# Nanobody design review: a CZB domain-containing protein from Gammaproteobacteria

Target sequence: MDHAVWKNTIYRLIDQQHFHEPVSDHAQCRLGKWYFEGQGAELFAHKPGFRELDGPHKRVHESGKAALHAREQGDMKSMVEQLKTMENASMQVVHCIDRLLESA

Starting nanobody, numbered sequentially along the chain: QVQLQESGGGLEQPGGSLRLSCATSGVTSDILALGWYRQAPGKQRELVATFLAGDPEIYADFVEGRFTISRDNAKNTVYLQMNGLRPEDTAVYYCHALLLDSRTGRRISYWGQGTQVTVSS

Predicted starting complex, target first:
Amino acid sequence: MDHAVWKNTIYRLIDQQHFHEPVSDHAQCRLGKWYFEGQGAELFAHKPGFRELDGPHKRVHESGKAALHAREQGDMKSMVEQLKTMENASMQVVHCIDRLLESA
Amino acid sequence: QVQLQESGGGLEQPGGSLRLSCATSGVTSDILALGWYRQAPGKQRELVATFLAGDPEIYADFVEGRFTISRDNAKNTVYLQMNGLRPEDTAVYYCHALLLDSRTGRRISYWGQGTQVTVSS
């Protein structure tokens, strides 16, 4: 599952109130597989930004799932806070990718 | 020698569409990334969308599902389909390639000359 598609799925599930549809953890989406098992690990492991990518990427998935849980509980305040955390972490992911793409 | 040549920019109305193309030539090294950046007047260049080696696609958050990156390997061309254009999308759009020389391990960025996208308010 593409990183951007994964975020959009969270918003769709919240809107539709489909709280039990499974969503992947960060290691199982396309970016996660690339990072842990794929060409990212092979080609970028030594680059600035690669190691720093894992934290924010995990936070996207954790806060997105937490937002779904908060919505299921009717806790709209917590849901909004978790979505804000998710979006801030997503920007950090993109920033880390941009750093990987800088030439030496 | 590596060359990247963008085309497809122009003037559009809000809500309009453009398709940018980037023809690549002279690529004899492994491609680590191939995609698009943009730079608006007075702002820093920023990532829009890119393919990474191993085939994940990364989009900046401001894209919000409006743009789609694609490629035609037979034509050595990468595309950016831009829908739902907004005045804030006004910028010069640059094709970017990051290549790996596997003999030396050096990583080199190549940039096109840019294509102007203008979205009227």

The structures and binding effects described here are computed predictions, not measurements.

## CDR2 and CDR3 against the target helices

Trial 1 changes the binder's Leu52 to Ile, Glu57 to Asp, Ile58 to Thr and Leu98 to Tyr. Relative to the template (the best design so far, here the starting nanobody), these mutations are predicted to strongly disfavor complex formation. In the template, Leu52, Ile58 and Leu98 cover a hydrophobic patch formed by target Leu31, Trp34, Ile97 and Leu101. Polar Thr and bulky Tyr may suit that patch poorly, but the variant cannot be placed reliably enough to tell.

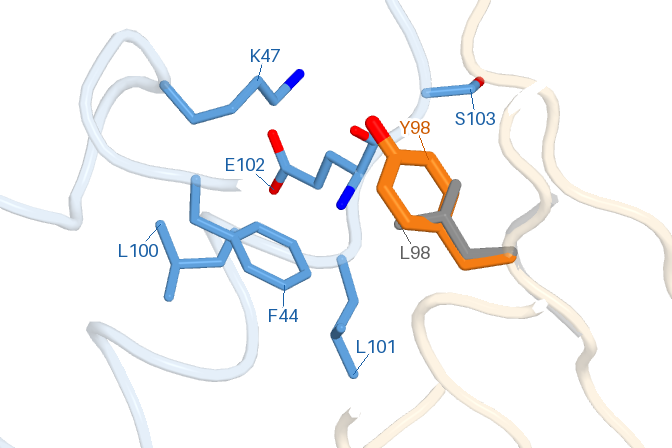
Leu98 to Tyr, overlaid on the template pose near target Phe44 and Leu101, with the old side chain gray, the new one orange and target residues blue. These views use one predicted model apiece and draw its polar contacts as dashes; the description keeps to bonds found in a majority of the models.

Should the binder carry Ile58 to Met and Arg107 to Leu, as in trial 2, its predicted affinity falls sharply. The template's Arg107 hydrogen-bonds to target His46 and the Leu43 backbone, and rests against Lys47. A leucine side chain cannot form hydrogen bonds, and flexible Met may fit target Leu31 and Ile97 less well than Ile does. With no dependable pose, either could be responsible.

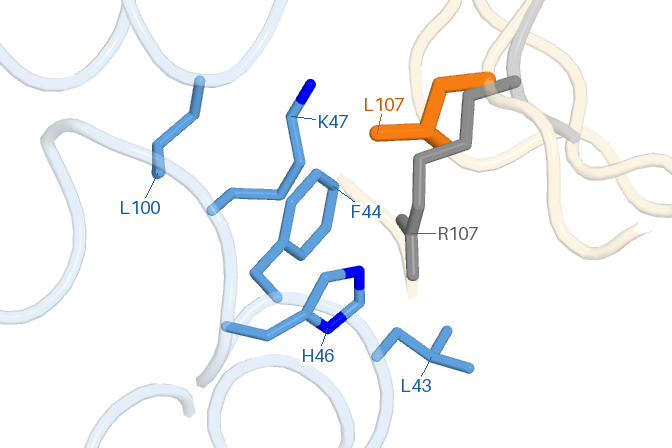
Arg107 to Leu, overlaid on the template pose beside target Leu43, His46 and Lys47.

When introduced in trial 3, Leu32 to Ile, Leu52 to Ile, Ala53 to Leu and Arg107 to Gln impair predicted binding. Ile32 keeps target Phe44 but loses Leu43, while Gln107 trades a hydrogen bond to target His46 for one to Lys47. Ile52 retains the same partners, and Leu53 adds packing against target Gln39 and Leu43, apparently too little to compensate.

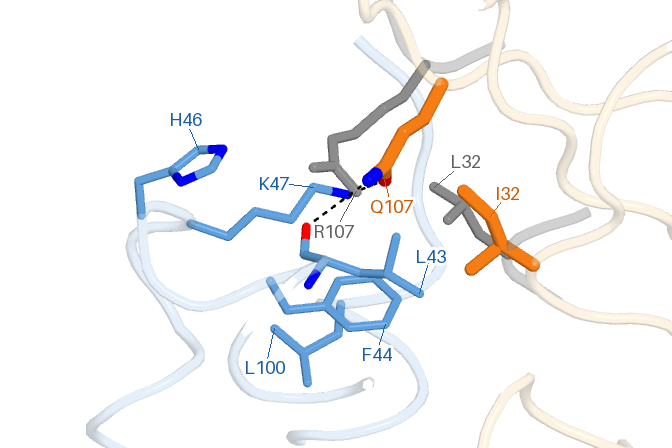
Arg107 to Gln and Leu32 to Ile, with target Leu43, Phe44, His46 and Lys47.

Trial 4 combines Leu32 to Tyr, Ala53 to Pro, Pro56 to Leu and Arg107 to Asn, and is predicted to weaken binding greatly. No clear binding mode emerges. Tyr may crowd the place where the binder's Leu32 meets target Leu43 and Phe44, and Asn may be too short to reach arginine's partners, but the effects cannot be separated.

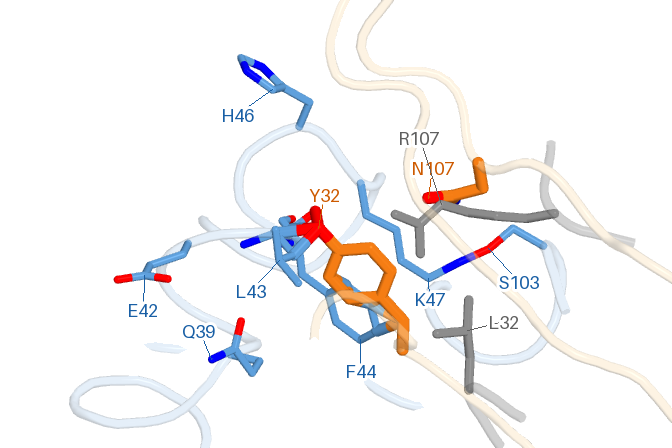
Arg107 to Asn and Leu32 to Tyr, with target Leu43, Phe44, His46 and Lys47.

## CDR2 and the surface around target Trp34

Trial 5 changes Pro56 to Met and Ser109 to Ala. Of template and variant, the better predicted binder is the variant. Where Pro56 touches only target Trp34, the longer Met also reaches Arg30 and Leu31. The binder's position 109 stays at the fringe of the interface.

Elsewhere, framework Tyr37 and Leu47 gain hydrogen bonds with target Asp98, while the binder's Ala53 and Gly54 lose their backbone hydrogen bonds and Thr50 leaves target Leu101. Broader nonpolar coverage by Met plausibly contributes to the gain. Both mutations enter the template.

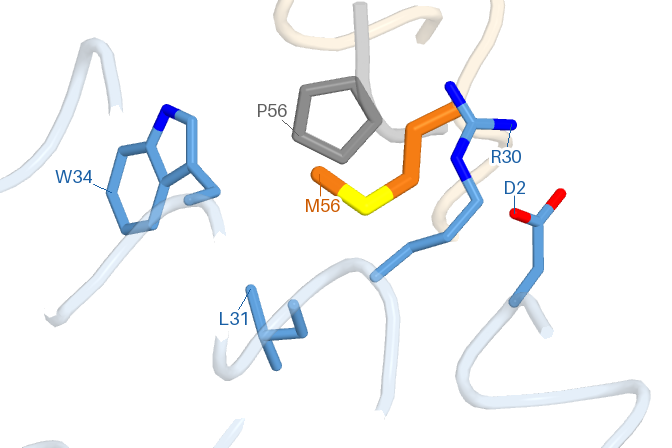
Pro56 to Met, with target Arg30, Leu31 and Trp34.

The trial 6 variant, with Ala33 to Leu, Leu52 to Phe, Leu98 to Arg and Leu100 to Ile, is computed to be strongly affinity-lowering. The template's Ala33, Leu52 and Leu98 converge on target Leu101, and the binder's Leu100 lies against target Leu43. Extra bulk and a charge in this nonpolar cluster could disrupt it, though the variant's position is too uncertain to confirm that.

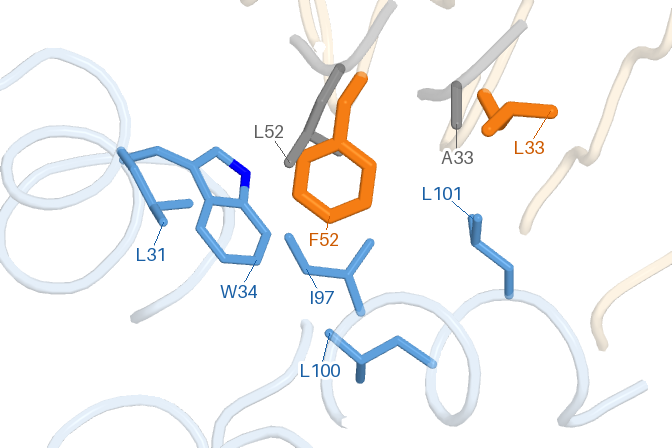
Leu52 to Phe and Ala33 to Leu, with target Trp34, Ile97 and Leu101.

Relative to the template, trial 7's Ala53 to Thr, Met56 to Lys, Glu57 to Arg and Ile108 to Phe are expected to heavily disfavor complex formation. The binder adopts a different pose, with Thr53 meeting target Lys84 and Asn88. Lys56 only grazes that asparagine, and Arg57 and Phe108 find no lasting partner. The new positive charges may be unwelcome near target Arg30, where the methionine packing is lost.

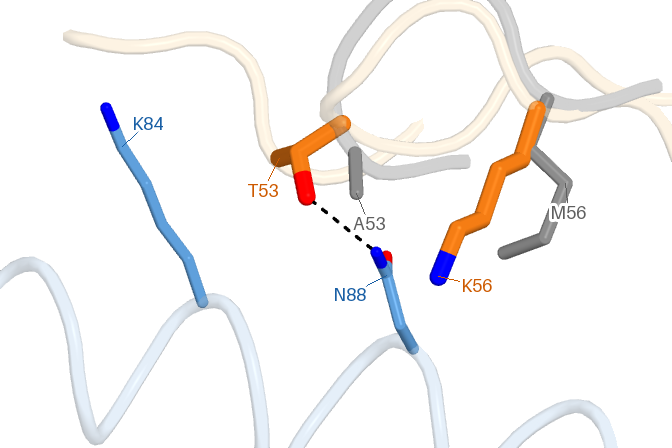
Met56 to Lys and Ala53 to Thr near target Lys84 and Asn88, with the template overlaid on the variant's pose.

Should the binder carry Asp30 to Glu, Ala53 to Pro, Asp55 to Trp and Met56 to Leu, as in trial 8, its predicted affinity rises. Pro53 packs against target Gln39, Leu43 and Phe44, and the backbone hydrogen bonds from binder positions 53 and 54 to target Trp34 and Gln39 return. Leu56 keeps methionine's partners, Glu30 reaches target Leu43, and the binder's Arg107 gains a backbone bond to target Ala104.

The costs are Asp55's salt bridge to target Arg30 and the framework contacts gained in trial 5. Proline may both fill space and steady the loop, although Pro53 and Leu56 also appear in trial 4, so their value seems to depend on context. All four mutations are carried forward.

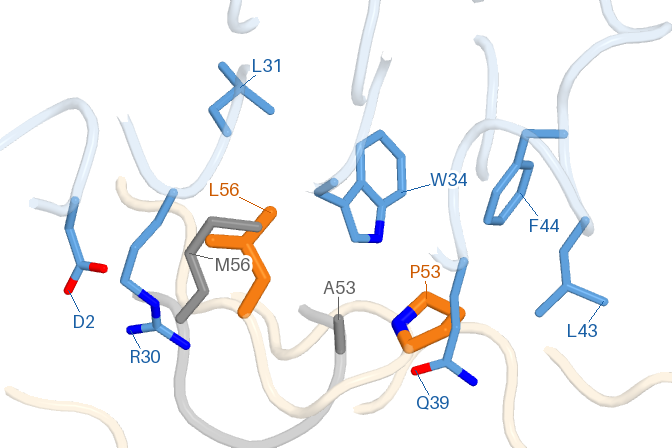
Met56 to Leu and Ala53 to Pro, with target Arg30, Leu31, Trp34, Gln39, Leu43 and Phe44.

## CDR3 and the target's C-terminal end

When introduced in trial 9, Leu32 to Ile, Thr50 to Ser and Leu98 to Thr severely impair modelled binding. Thr98 replaces leucine's packing on target Leu101 with a hydrogen bond to that residue's backbone. Ile32 touches target Phe44 as well as Leu43, and Ser50 remains marginal. The binder's Arg107 loses its bond to target Ala104 and sits near the like-charged Lys47. A polar contact seems a poor substitute for nonpolar coverage here, though no mutation is isolated.

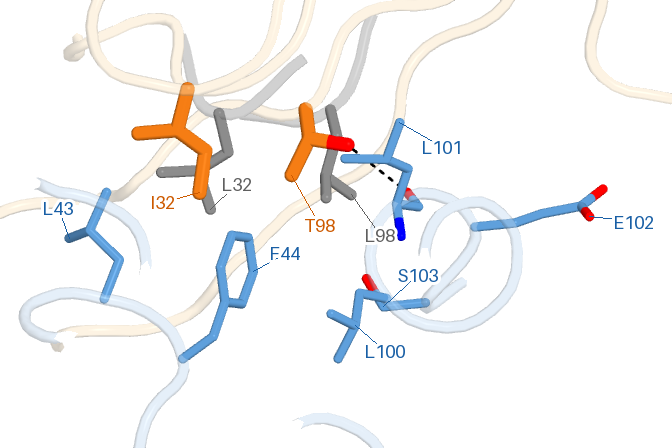
Leu98 to Thr and Leu32 to Ile, with target Leu43, Phe44 and Leu101.

Trial 10 combines Pro53 to Ala, Leu56 to Pro, Arg107 to Gln and Ala109 to Ser, and is predicted to weaken binding greatly. Ala53 keeps the backbone bond to target Trp34 but gives up proline's packing, whereas Pro56 keeps leucine's partners. Gln107 bonds to target Lys47 instead of Ala104, and Ser109 adds hydrogen bonds to target Leu101 and Ser103. Again, new polar contacts do not appear to repay lost packing.

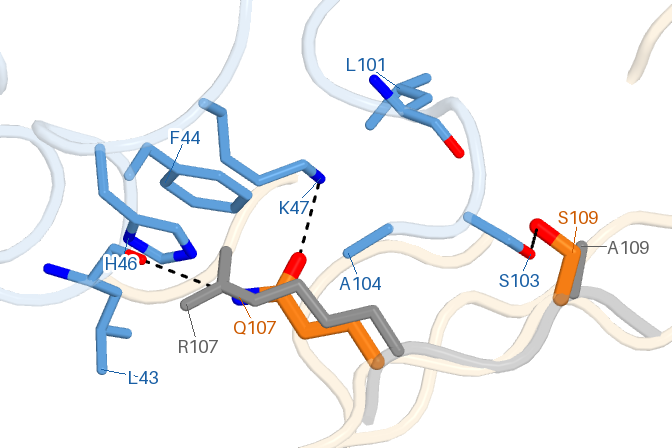
Arg107 to Gln and Ala109 to Ser, with target Leu43, Lys47, Leu101, Ser103 and Ala104.

Trial 11 changes Ala33 to Gly, Glu57 to Ile and Arg107 to His. Between template and variant, the prediction favors the variant. His107 preserves the bonds to the backbones of target Leu43 and Ala104, adds packing against Phe44 and Lys47, and hydrogen-bonds to that lysine. A mostly neutral ring may suit this positive neighbor better than arginine does.

Ile57 makes no steady contact but removes a negative charge near target Asp2. Gly33 largely withdraws from target Leu101, while the binder's Leu47, Thr50 and His96 gain contacts with it. Any of these changes may contribute, and all three mutations join the template.

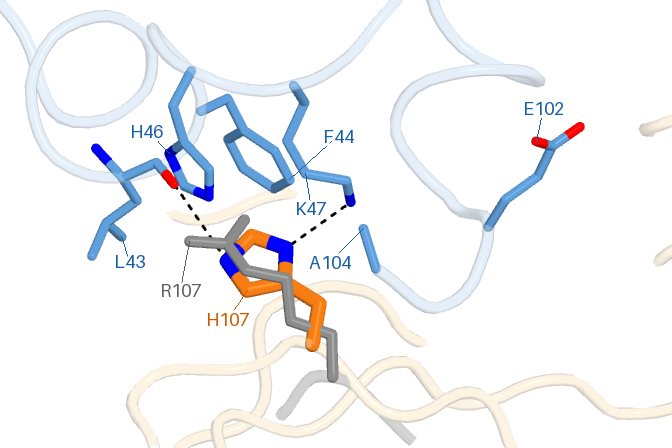
Arg107 to His, with target Leu43, Phe44, Lys47 and Ala104.

## The loops around target Phe44 and Leu101

The trial 12 variant, with Pro53 to His, Trp55 to Glu and Ala109 to Tyr, is modelled as strongly affinity-lowering. In the template, these positions make backbone hydrogen bonds to target Trp34, Arg30 and Ser103, respectively. The larger His and Tyr may prevent such close approach, but there is no trustworthy pose to check.

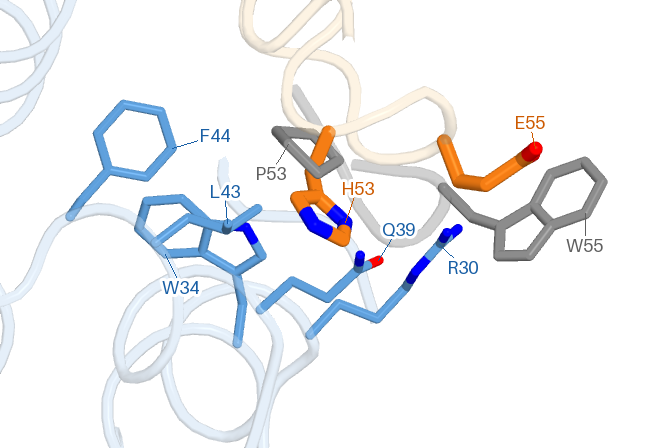
Pro53 to His and Trp55 to Glu, overlaid on the template pose near target Arg30, Trp34 and Gln39.

Relative to the template, trial 13's Glu30 to Lys, Pro53 to Ser, Tyr59 to Asn and Leu98 to Pro are predicted to strongly disfavor association. The binder's Glu30 and Tyr59 are peripheral, whereas Pro53 and Leu98 both rest on target Phe44. Ser offers less nonpolar surface, and proline at 98 could distort the start of CDR3. Both are inferences, since the variant's placement is unresolved.

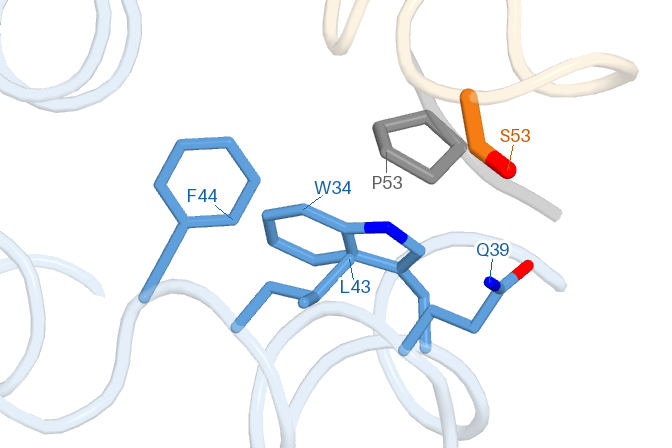
Pro53 to Ser, overlaid on the template pose beside target Trp34, Gln39, Leu43 and Phe44.

Should the binder carry Leu52 to Phe, Gly54 to Asn, Leu56 to Gly and Ile108 to Gly, as in trial 14, its expected affinity drops steeply. Gly56 has no side chain to cover target Arg30, Leu31 and Trp34, and Asn54 may alter the turn that bonds to target Gln39. The new glycines could also loosen their loops. No convincing complex is available to distinguish these possibilities.

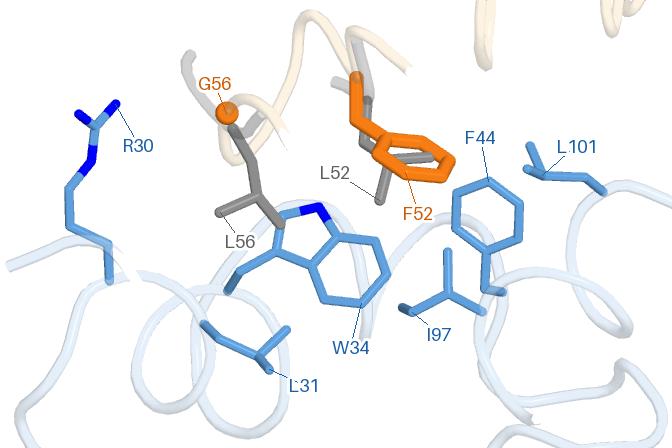
Leu52 to Phe and Leu56 to Gly, with target Arg30, Leu31, Trp34 and Ile97.

When introduced in trial 15, Leu56 to Pro, His107 to Arg and Ala109 to Ser greatly impair predicted binding. Each restores a starting residue, yet the variant has no well-defined pose. Losing histidine's fit against target Phe44 and Lys47 may matter, and the template's other mutations may depend on the residues replaced.

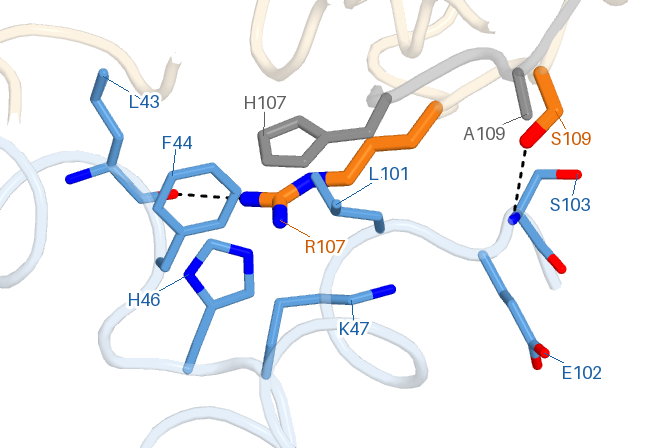
His107 to Arg and Ala109 to Ser, with target Phe44, Lys47, Leu101 and Ser103.

Trial 16 combines Leu52 to Phe, Tyr59 to Phe and Ile108 to Leu, and is predicted to weaken binding. Phe52 keeps target Trp34 and Ile97 and extends to Phe44 and Leu101, but the binder's Pro53 loses its contact with target Phe44. Binder positions 59 and 108 still only brush the target. The larger ring may compete with proline for space, although the contacts alone do not settle the cause.

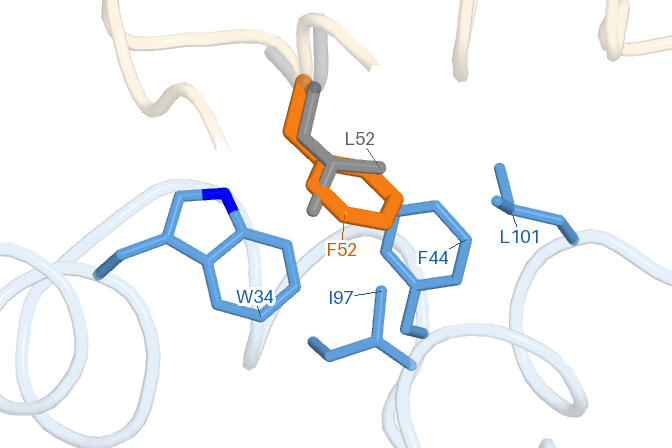
Leu52 to Phe, with target Trp34, Phe44, Ile97 and Leu101.

## The whole interface

The best design is the trial 11 variant, which has a confidently modelled interface and is predicted to bind far better than the starting nanobody. It carries Asp30 to Glu, Ala33 to Gly, Ala53 to Pro, Asp55 to Trp, Pro56 to Leu, Glu57 to Ile, Arg107 to His and Ser109 to Ala.

Final sequence: QVQLQESGGGLEQPGGSLRLSCATSGVTSEILGLGWYRQAPGKQRELVATFLPGWLIIYADFVEGRFTISRDNAKNTVYLQMNGLRPEDTAVYYCHALLLDSRTGRHIAYWGQGTQVTVSS

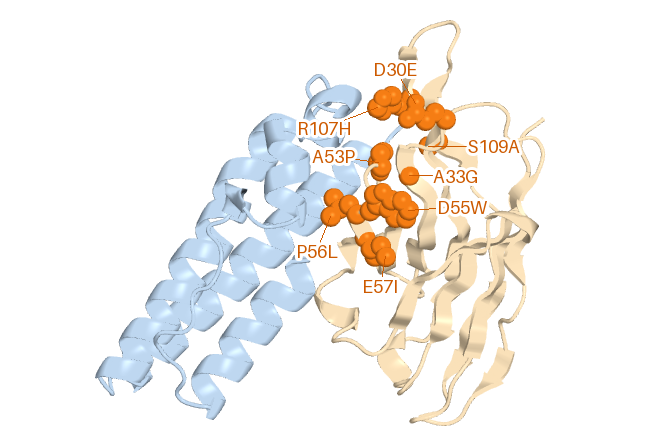
The final complex, with the target pale blue, the binder pale orange and side chains that differ from the start as orange spheres.

The predictions favor medium-sized aliphatic side chains over the target's Leu31, Trp34, Leu43, Phe44, Ile97 and Leu101. On the binder, that means Leu at 32, 52 and 98, Ile at 58, and Leu or Met at 56. They also favor a Pro53–Gly54 turn whose backbone bonds to target Trp34 and Gln39, an uncharged residue at 57, His at 107 against target Phe44 and Lys47, and a small Ala at 109. The framework supplies polar contacts that no trial varies: Tyr37 with target Asp98, and Asp61 with target Lys7 and Ser90.

The predictions argue against replacing the binder's Leu98 with polar, charged, aromatic or proline residues, reshaping Leu32 or Leu52, removing Pro53, or placing positive charges at 56 and 57. Because every trial changes several residues, these preferences describe combinations. Across them, keeping the nonpolar fit appears more valuable than adding side-chain hydrogen bonds.